Interviewer: What is the target?

Designer: A SigE family RNA polymerase sigma factor from Nakamurella, possibly just one domain of it. Sigma factors direct bacterial RNA polymerase to promoters.

Interviewer: And the site? We start from a 74-residue minibinder, and these are the sequences.

Target: MVVIEAGTDLEQLYQDSFHTLLRLAVLLTGDRGAAEDAVQDAFVGFWRRVEALDNPQAAKGYLRTAVVNNSRSVLRRRRTATQHLRELRQPDPPGADSALLADAHDEELRLAVGRLPRRQREVVVLRYWSELSLAEVAETLGVSVGTVKSSASRALDTLEQSLGGTR

Starting binder: DLEQKAKDLLKAAFSDKDDEAYDAFWDVLDEMEDSDDPDVRRAGRILDDIQFDMIIDGSNGSMDPDELFDRYFR

This is the structural model for those sequences.
Amino acid sequence: MVVIEAGTDLEQLYQDSFHTLLRLAVLLTGDRGAAEDAVQDAFVGFWRRVEALDNPQAAKGYLRTAVVNNSRSVLRRRRTATQHLRELRQPDPPGADSALLADAHDEELRLAVGRLPRRQREVVVLRYWSELSLAEVAETLGVSVGTVKSSASRALDTLEQSLGGTR
Amino acid sequence: DLEQKAKDLLKAAFSDKDDEAYDAFWDVLDEMEDSDDPDVRRAGRILDDIQFDMIIDGSNGSMDPDELFDRYFR
């Protein structure tokens, strides 16, 4: 994805950001293919703007907001296509193994995050997996810090209830 | 009219800082994408692009929202 006179800086941004953005998109969409599409589209959109933008410091913020926005769009399109894809694709039932023993906690948490309403899911993922400040989350989502705080609180309450006594 | 409802909600979201209107905007956009009318689906995509640009530019009220809608829809 190198195209302009600052190719080294742009290539470095891509290499430094791609994995982080892909993880964000996977957490938001629940699907690796959808996540790759969201990240790819974000970089295409960024490339088109880079000639109009001289401030590469804004690049990370742009890419993050674009990935969030593209994840929303991909999920909308996939809802239309998933009438015969069921949320009933059953998770592997817990076997004789204690599902709470090893990494089941992390997987259970990620599934619970995926079931959150959109705003709450976006806030939780940006706050805790992307480790953004409340102000950075608000800027990324285009909402007030107060809305971020309340959405995070509701999300954490819901996650606590879903995980049944896990902290 | 879904398009006009979405425009009104987006104006409230960014001009009046009404985050609940912004959430409602997303619900209307979902309904527009589910429409059988390709013109309604296209309008939803344009409105998605408009809201994205509003976030990126960080502008709130620097331009008349109706002028912005006219630019993108034309």

Designer: The site is mostly helical and rich in arginine. One stretch of the target runs from Y62 past N69 to R76 and R79. Nearby are R49, the pair R118 and R119, and a loop holding V143 and S144. The binder meets this surface with its second and third helices. All structures and binding outcomes here are computer predictions, with nothing measured. Each round changes the template, meaning the best design so far, and is compared with it.

Interviewer: The first round changes D to H at position 23, in the binder's second helix, where the aspartate forms a salt bridge with the target's R119. What happens?

Designer: Computed binding goes down. H23 only grazes R119. Histidine is mostly neutral, so the likely cost is the lost charge pairing. The template keeps D23.

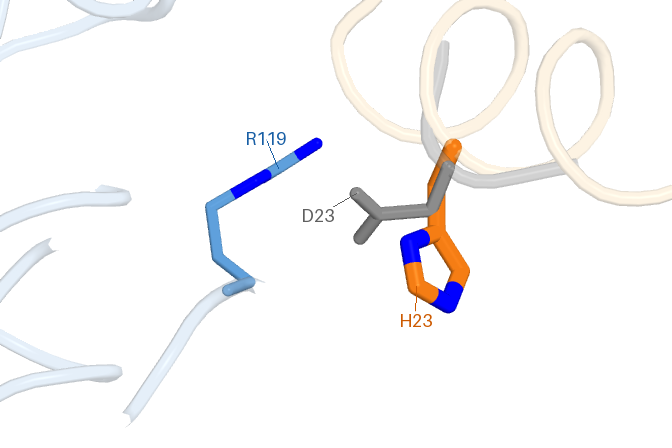
D to H at binder position 23 near the target's R119, with the old side chain gray, the new one orange and target residues blue. In every panel, a dashed line is a polar contact in that particular model; a bond that most other predictions lack is treated as absent in the text.

Interviewer: What about D to E at position 49? That aspartate, in the third helix, has no lasting contact with the target.

Designer: Computed binding holds level, and the template stays. E49 finds no partner either, so the same charge on a longer arm probably makes little difference there.

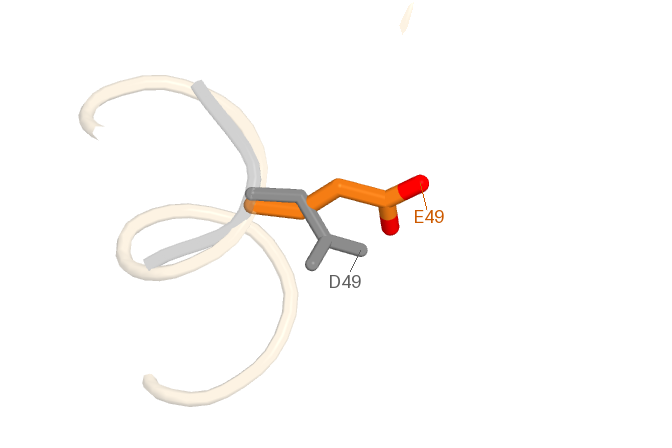
D to E at binder position 49, with no target residue near enough to draw.

Interviewer: Next is D to L at position 19, in the second helix. D19 rests against the target's V143 and T147, and hydrogen-bonds to T147 and to both the side chain and backbone of S144.

Designer: Computed binding goes down sharply, so D19 stays. The variant has no reliable predicted placement on the target. Leucine is similar in size, but its side chain cannot hydrogen-bond, which suggests that this polar network anchors the binder.

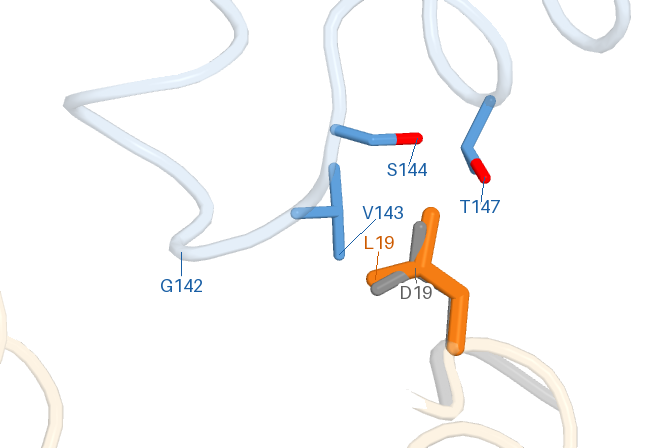
D to L at binder position 19, overlaid on the template's pose beside the target's G142, V143, S144 and T147.

Interviewer: In the third helix, Q51 hydrogen-bonds to the target's N69. How does Q to F at position 51 fare?

Designer: It brings a large drop in computed binding and is discarded. The prediction cannot settle on a bound arrangement. Phenylalanine gives up the hydrogen bond, and its ring may be too bulky for this polar spot.

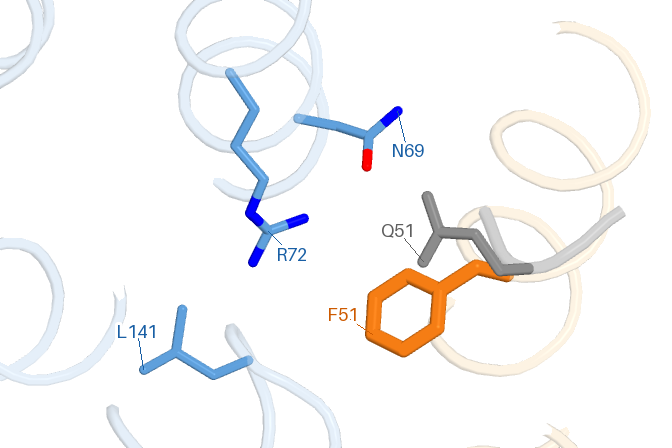
Q to F at binder position 51, with the target's N69, R72 and L141.

Interviewer: Now two together, E to Q at position 33 and D to A at position 48. Both old residues form salt bridges with the target's R76. E33 also leans on it, and D48 hydrogen-bonds to the target's N69 and S73.

Designer: The pair sends computed binding down, and neither is kept. Q33 lies against the target's R76 and R77, while A48 just brushes N69 and R76. The binder's Y22 gains a hydrogen bond to the backbone of the target's L141. Losing both charges around R76 is a plausible cause, but I can't divide the blame.

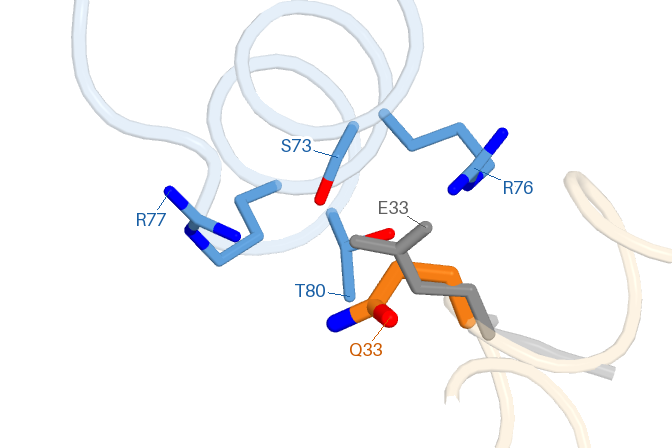
E to Q at binder position 33, with the target's S73, R76, R77 and T80.

Interviewer: Then D to E at position 30, in the second helix. D30 sits against the target's R76 and makes a salt bridge with R79.

Designer: Computed binding goes up, and E30 enters the template. It keeps the bridge to R79 and no longer rests on R76. The longer arm may meet R79 more comfortably, and glutamate generally suits a helix better than aspartate, though no added contact accounts for the gain.

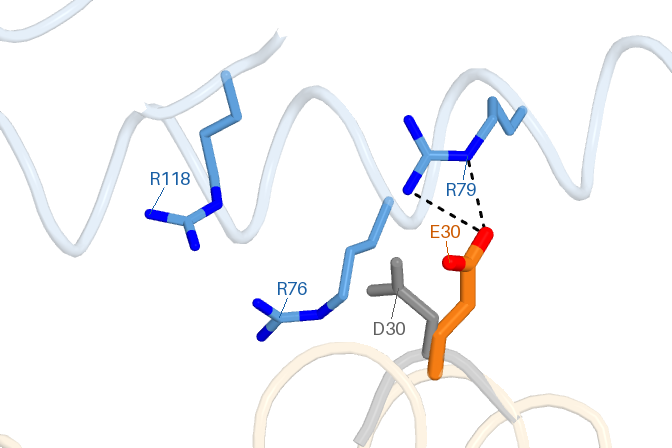
D to E at binder position 30, with the target's R76, R79 and R118.

Interviewer: This round combines D to E at position 23 with I to V at position 55. In the current template, D23 pairs with the target's R118 and R119, and I55 touches its T65.

Designer: Up goes computed binding, and both changes carry forward. E23 retains both salt bridges and also lies along R119. V55 keeps T65 and adds the target's G142. Unlike histidine, glutamate preserves the charge at 23, and the smaller valine may let the loop sit closer. Either change, or both, could be responsible.

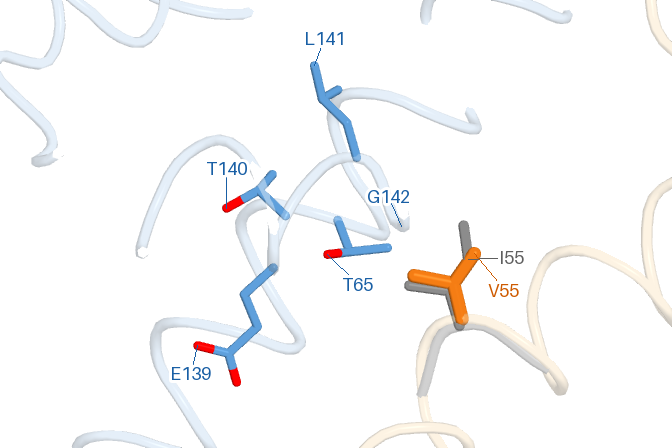
I to V at binder position 55, with the target's T65, E139, T140, L141 and G142.

Interviewer: What does D to E do at position 19? The aspartate still has its contacts with the target's V143, S144 and T147, plus a backbone hydrogen bond with R119.

Designer: Computed binding goes down a long way, and the template keeps D19. E19 is left with only a hydrogen bond to T147. Taken with the leucine result, this suggests that the site needs both aspartate's polar tip and its short reach.

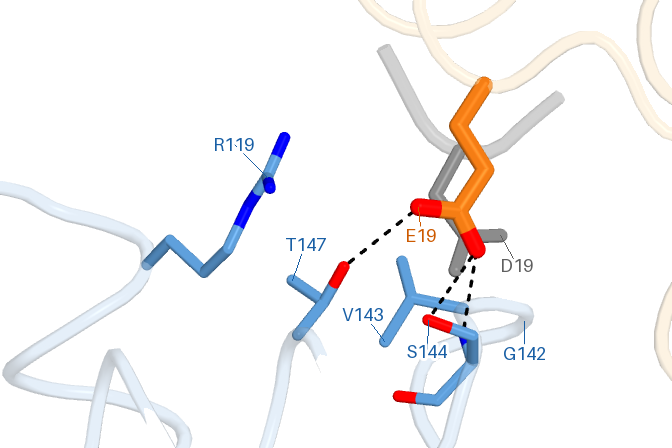
D to E at binder position 19, with the target's R119, G142, V143, S144 and T147.

Interviewer: Now D to N at position 48, on its own. Here D48 has a hydrogen bond to the target's S73 and a salt bridge with R76.

Designer: That takes computed binding up, so N48 joins the template. It makes only glancing contact with the target's N69, S73 and R76, so the contacts don't explain the improvement. Perhaps a neutral amide eases repulsion among the binder's many acids. The charge at 48 looks dispensable, at least while the binder's E33 remains.

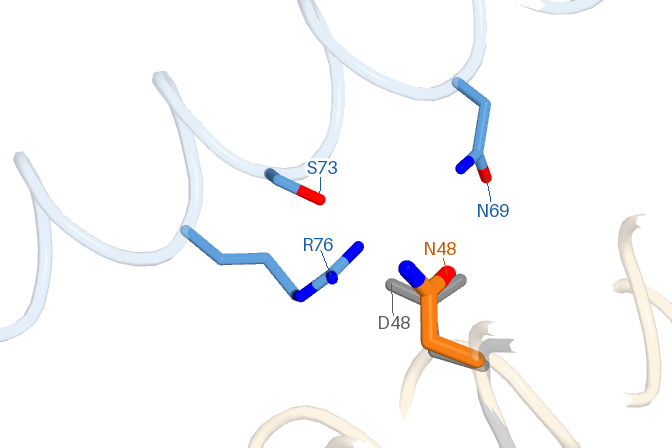
D to N at binder position 48, with the target's N69, S73 and R76.

Interviewer: How about P to E at position 38, in the third helix, with E to D at position 67, in the fourth? Neither old residue stays in touch with the target.

Designer: Computed binding is essentially unchanged, and neither is adopted. The new residues also stay clear of the target, which probably explains it.

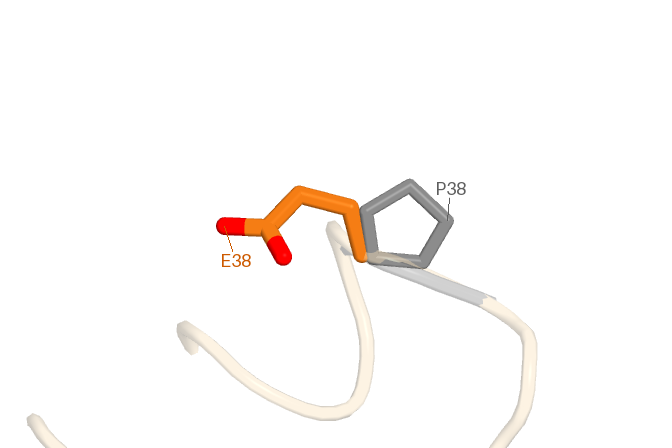
P to E at binder position 38, with no target residue within drawing range.

Interviewer: Next comes W to F at position 26, in the second helix. The tryptophan lies against the target's R72, R76 and R118.

Designer: There is no real shift in computed binding, so W26 remains. F26 touches only R72, but the binder's D34 now meets the target's T80, and its N48 hydrogen-bonds to R76. Those gains may offset the smaller ring.

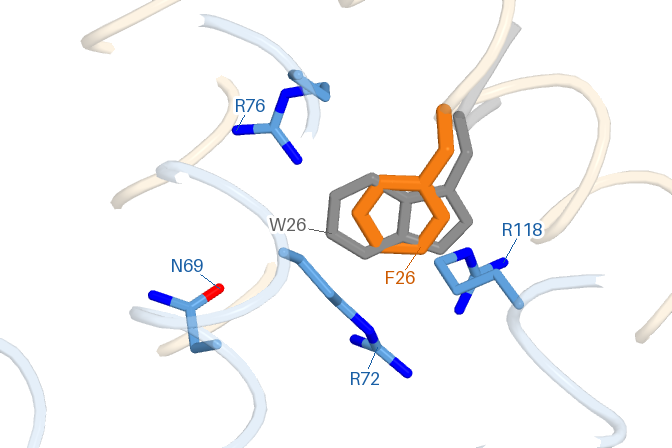
W to F at binder position 26, with the target's N69, R72, R76 and R118.

Interviewer: And F to L at position 52? That ring, in the third helix, nestles among the target's Y62, T65, A66 and N69.

Designer: Computed binding goes down steeply, and F52 stays. Leucine reaches only Y62 and T65. Elsewhere, the binder's E20 loses a salt bridge with the target's R119, and its E33 stops resting on R76 as its E30 starts to. Leucine probably underfills the patch, letting the wider interface shift.

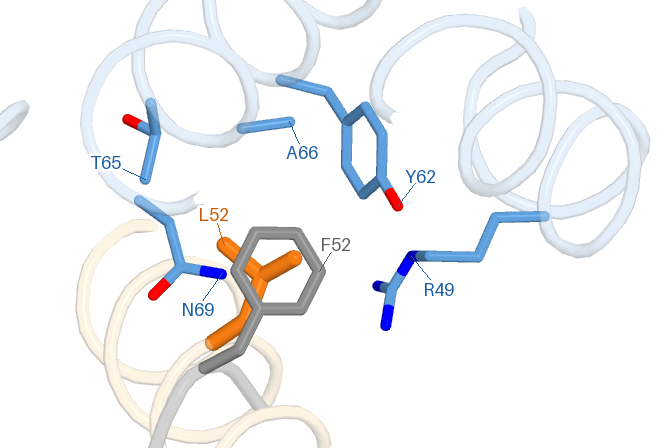
F to L at binder position 52, with the target's R49, Y62, T65, A66 and N69.

Interviewer: Then N to Y at position 60, where the third helix's asparagine has no regular partner on the target.

Designer: The round leaves computed binding about where it was, and the template too. Y60 makes no lasting contact, so its extra bulk seems to go unused. A new hydrogen bond from the binder's D34 to the target's T80 brings no evident benefit.

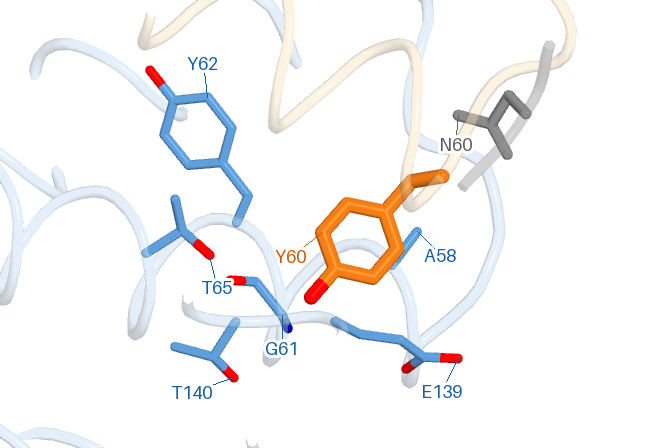
N to Y at binder position 60, with the target's A58, G61, Y62, T65, E139 and T140.

Interviewer: What about its neighbor, S to T at position 59? The serine also lacks a stable contact with the target.

Designer: Computed binding stays flat, and S59 is retained. T59 just skims the target's E139, presumably too lightly to matter.

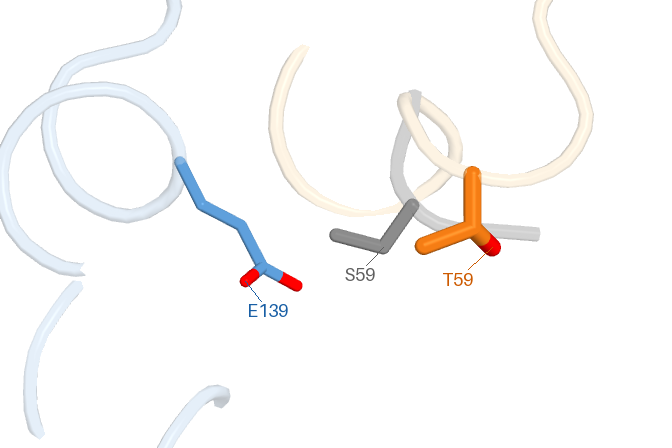
S to T at binder position 59, near the target's E139.

Interviewer: Back at position 52, the change is F to K, replacing the ring that covers the target's Y62, T65, A66 and N69.

Designer: Computed binding goes far down, and the change is dropped. No dependable bound structure emerges. Lysine, like leucine, lacks the broad flat face this patch appears to need, and it brings positive charge toward an arginine-rich surface.

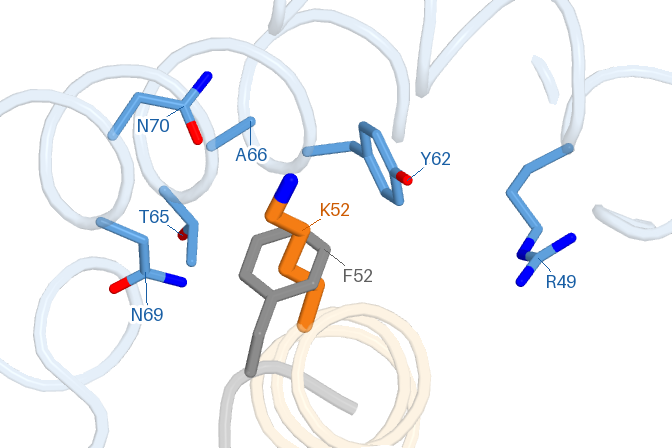
F to K at binder position 52, with the target's R49, Y62, T65, A66, N69 and N70.

Interviewer: Now Y to D at position 22 with E to Y at position 30, both in the second helix. Y22 rests on the target's V143, and E30 pairs with its R79.

Designer: Together they move computed binding down, so the template stands. D22 forms a salt bridge with the target's R119. Y30 lies against its R76, R79 and T80 and hydrogen-bonds to Q83, while the binder's N48 bonds to N69. But the binder's E20 and E23 lose their bridges to R119 and R118 respectively, and its L29 leaves R76. The new contacts apparently fail to repay the lost ones, though neither change can be singled out.

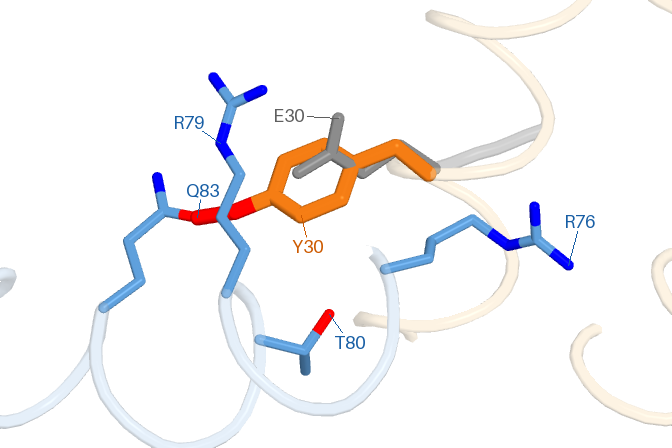
E to Y at binder position 30, with the target's R76, R79, T80 and Q83.

Interviewer: Which design is best overall?

Designer: The template carrying E23, E30, N48 and V55. Its computed binding is far above the starting design's, and its interface is predicted with confidence.

Best design: DLEQKAKDLLKAAFSDKDDEAYEAFWDVLEEMEDSDDPDVRRAGRILNDIQFDMVIDGSNGSMDPDELFDRYFR

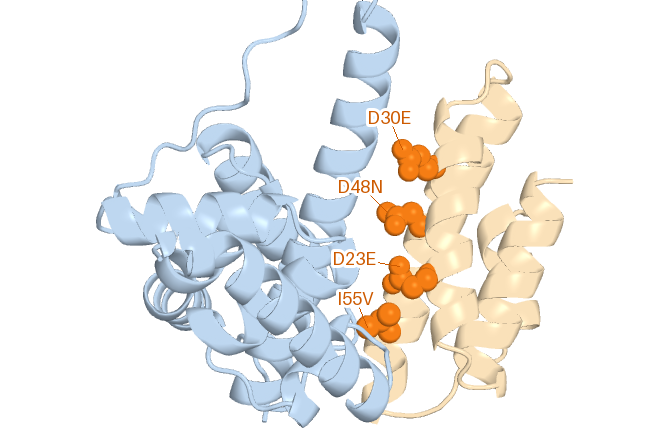
The whole final complex, with the target pale blue, the binder pale orange and side chains that differ from the start as orange spheres.

Interviewer: So what does this target want from a binder?

Designer: The predictions favor aspartate at binder position 19, bonded to the target's S144 and T147, and phenylalanine at 52, covering its Y62 to N69 patch. They also favor glutamine over a bulky ring at 51, facing the target's N69.

Acids suit the target's arginines: the best design sets E20 and E23 against R119, with E23 also reaching R118, then E30 against R79, E33 against R76 and D53 against R49. Yet neutral asparagine is preferred at binder position 48. Position 26 accepts either tryptophan or phenylalanine, and the binder's Y22, L29, V55 and I56 supply further packing.

The predictions argue against lengthening D19 or making it nonpolar, giving up the ring at 52, or removing the charge at 23. The changes tried at binder positions 38, 49, 59, 60 and 67, outside the main contacts, offer no computed gain.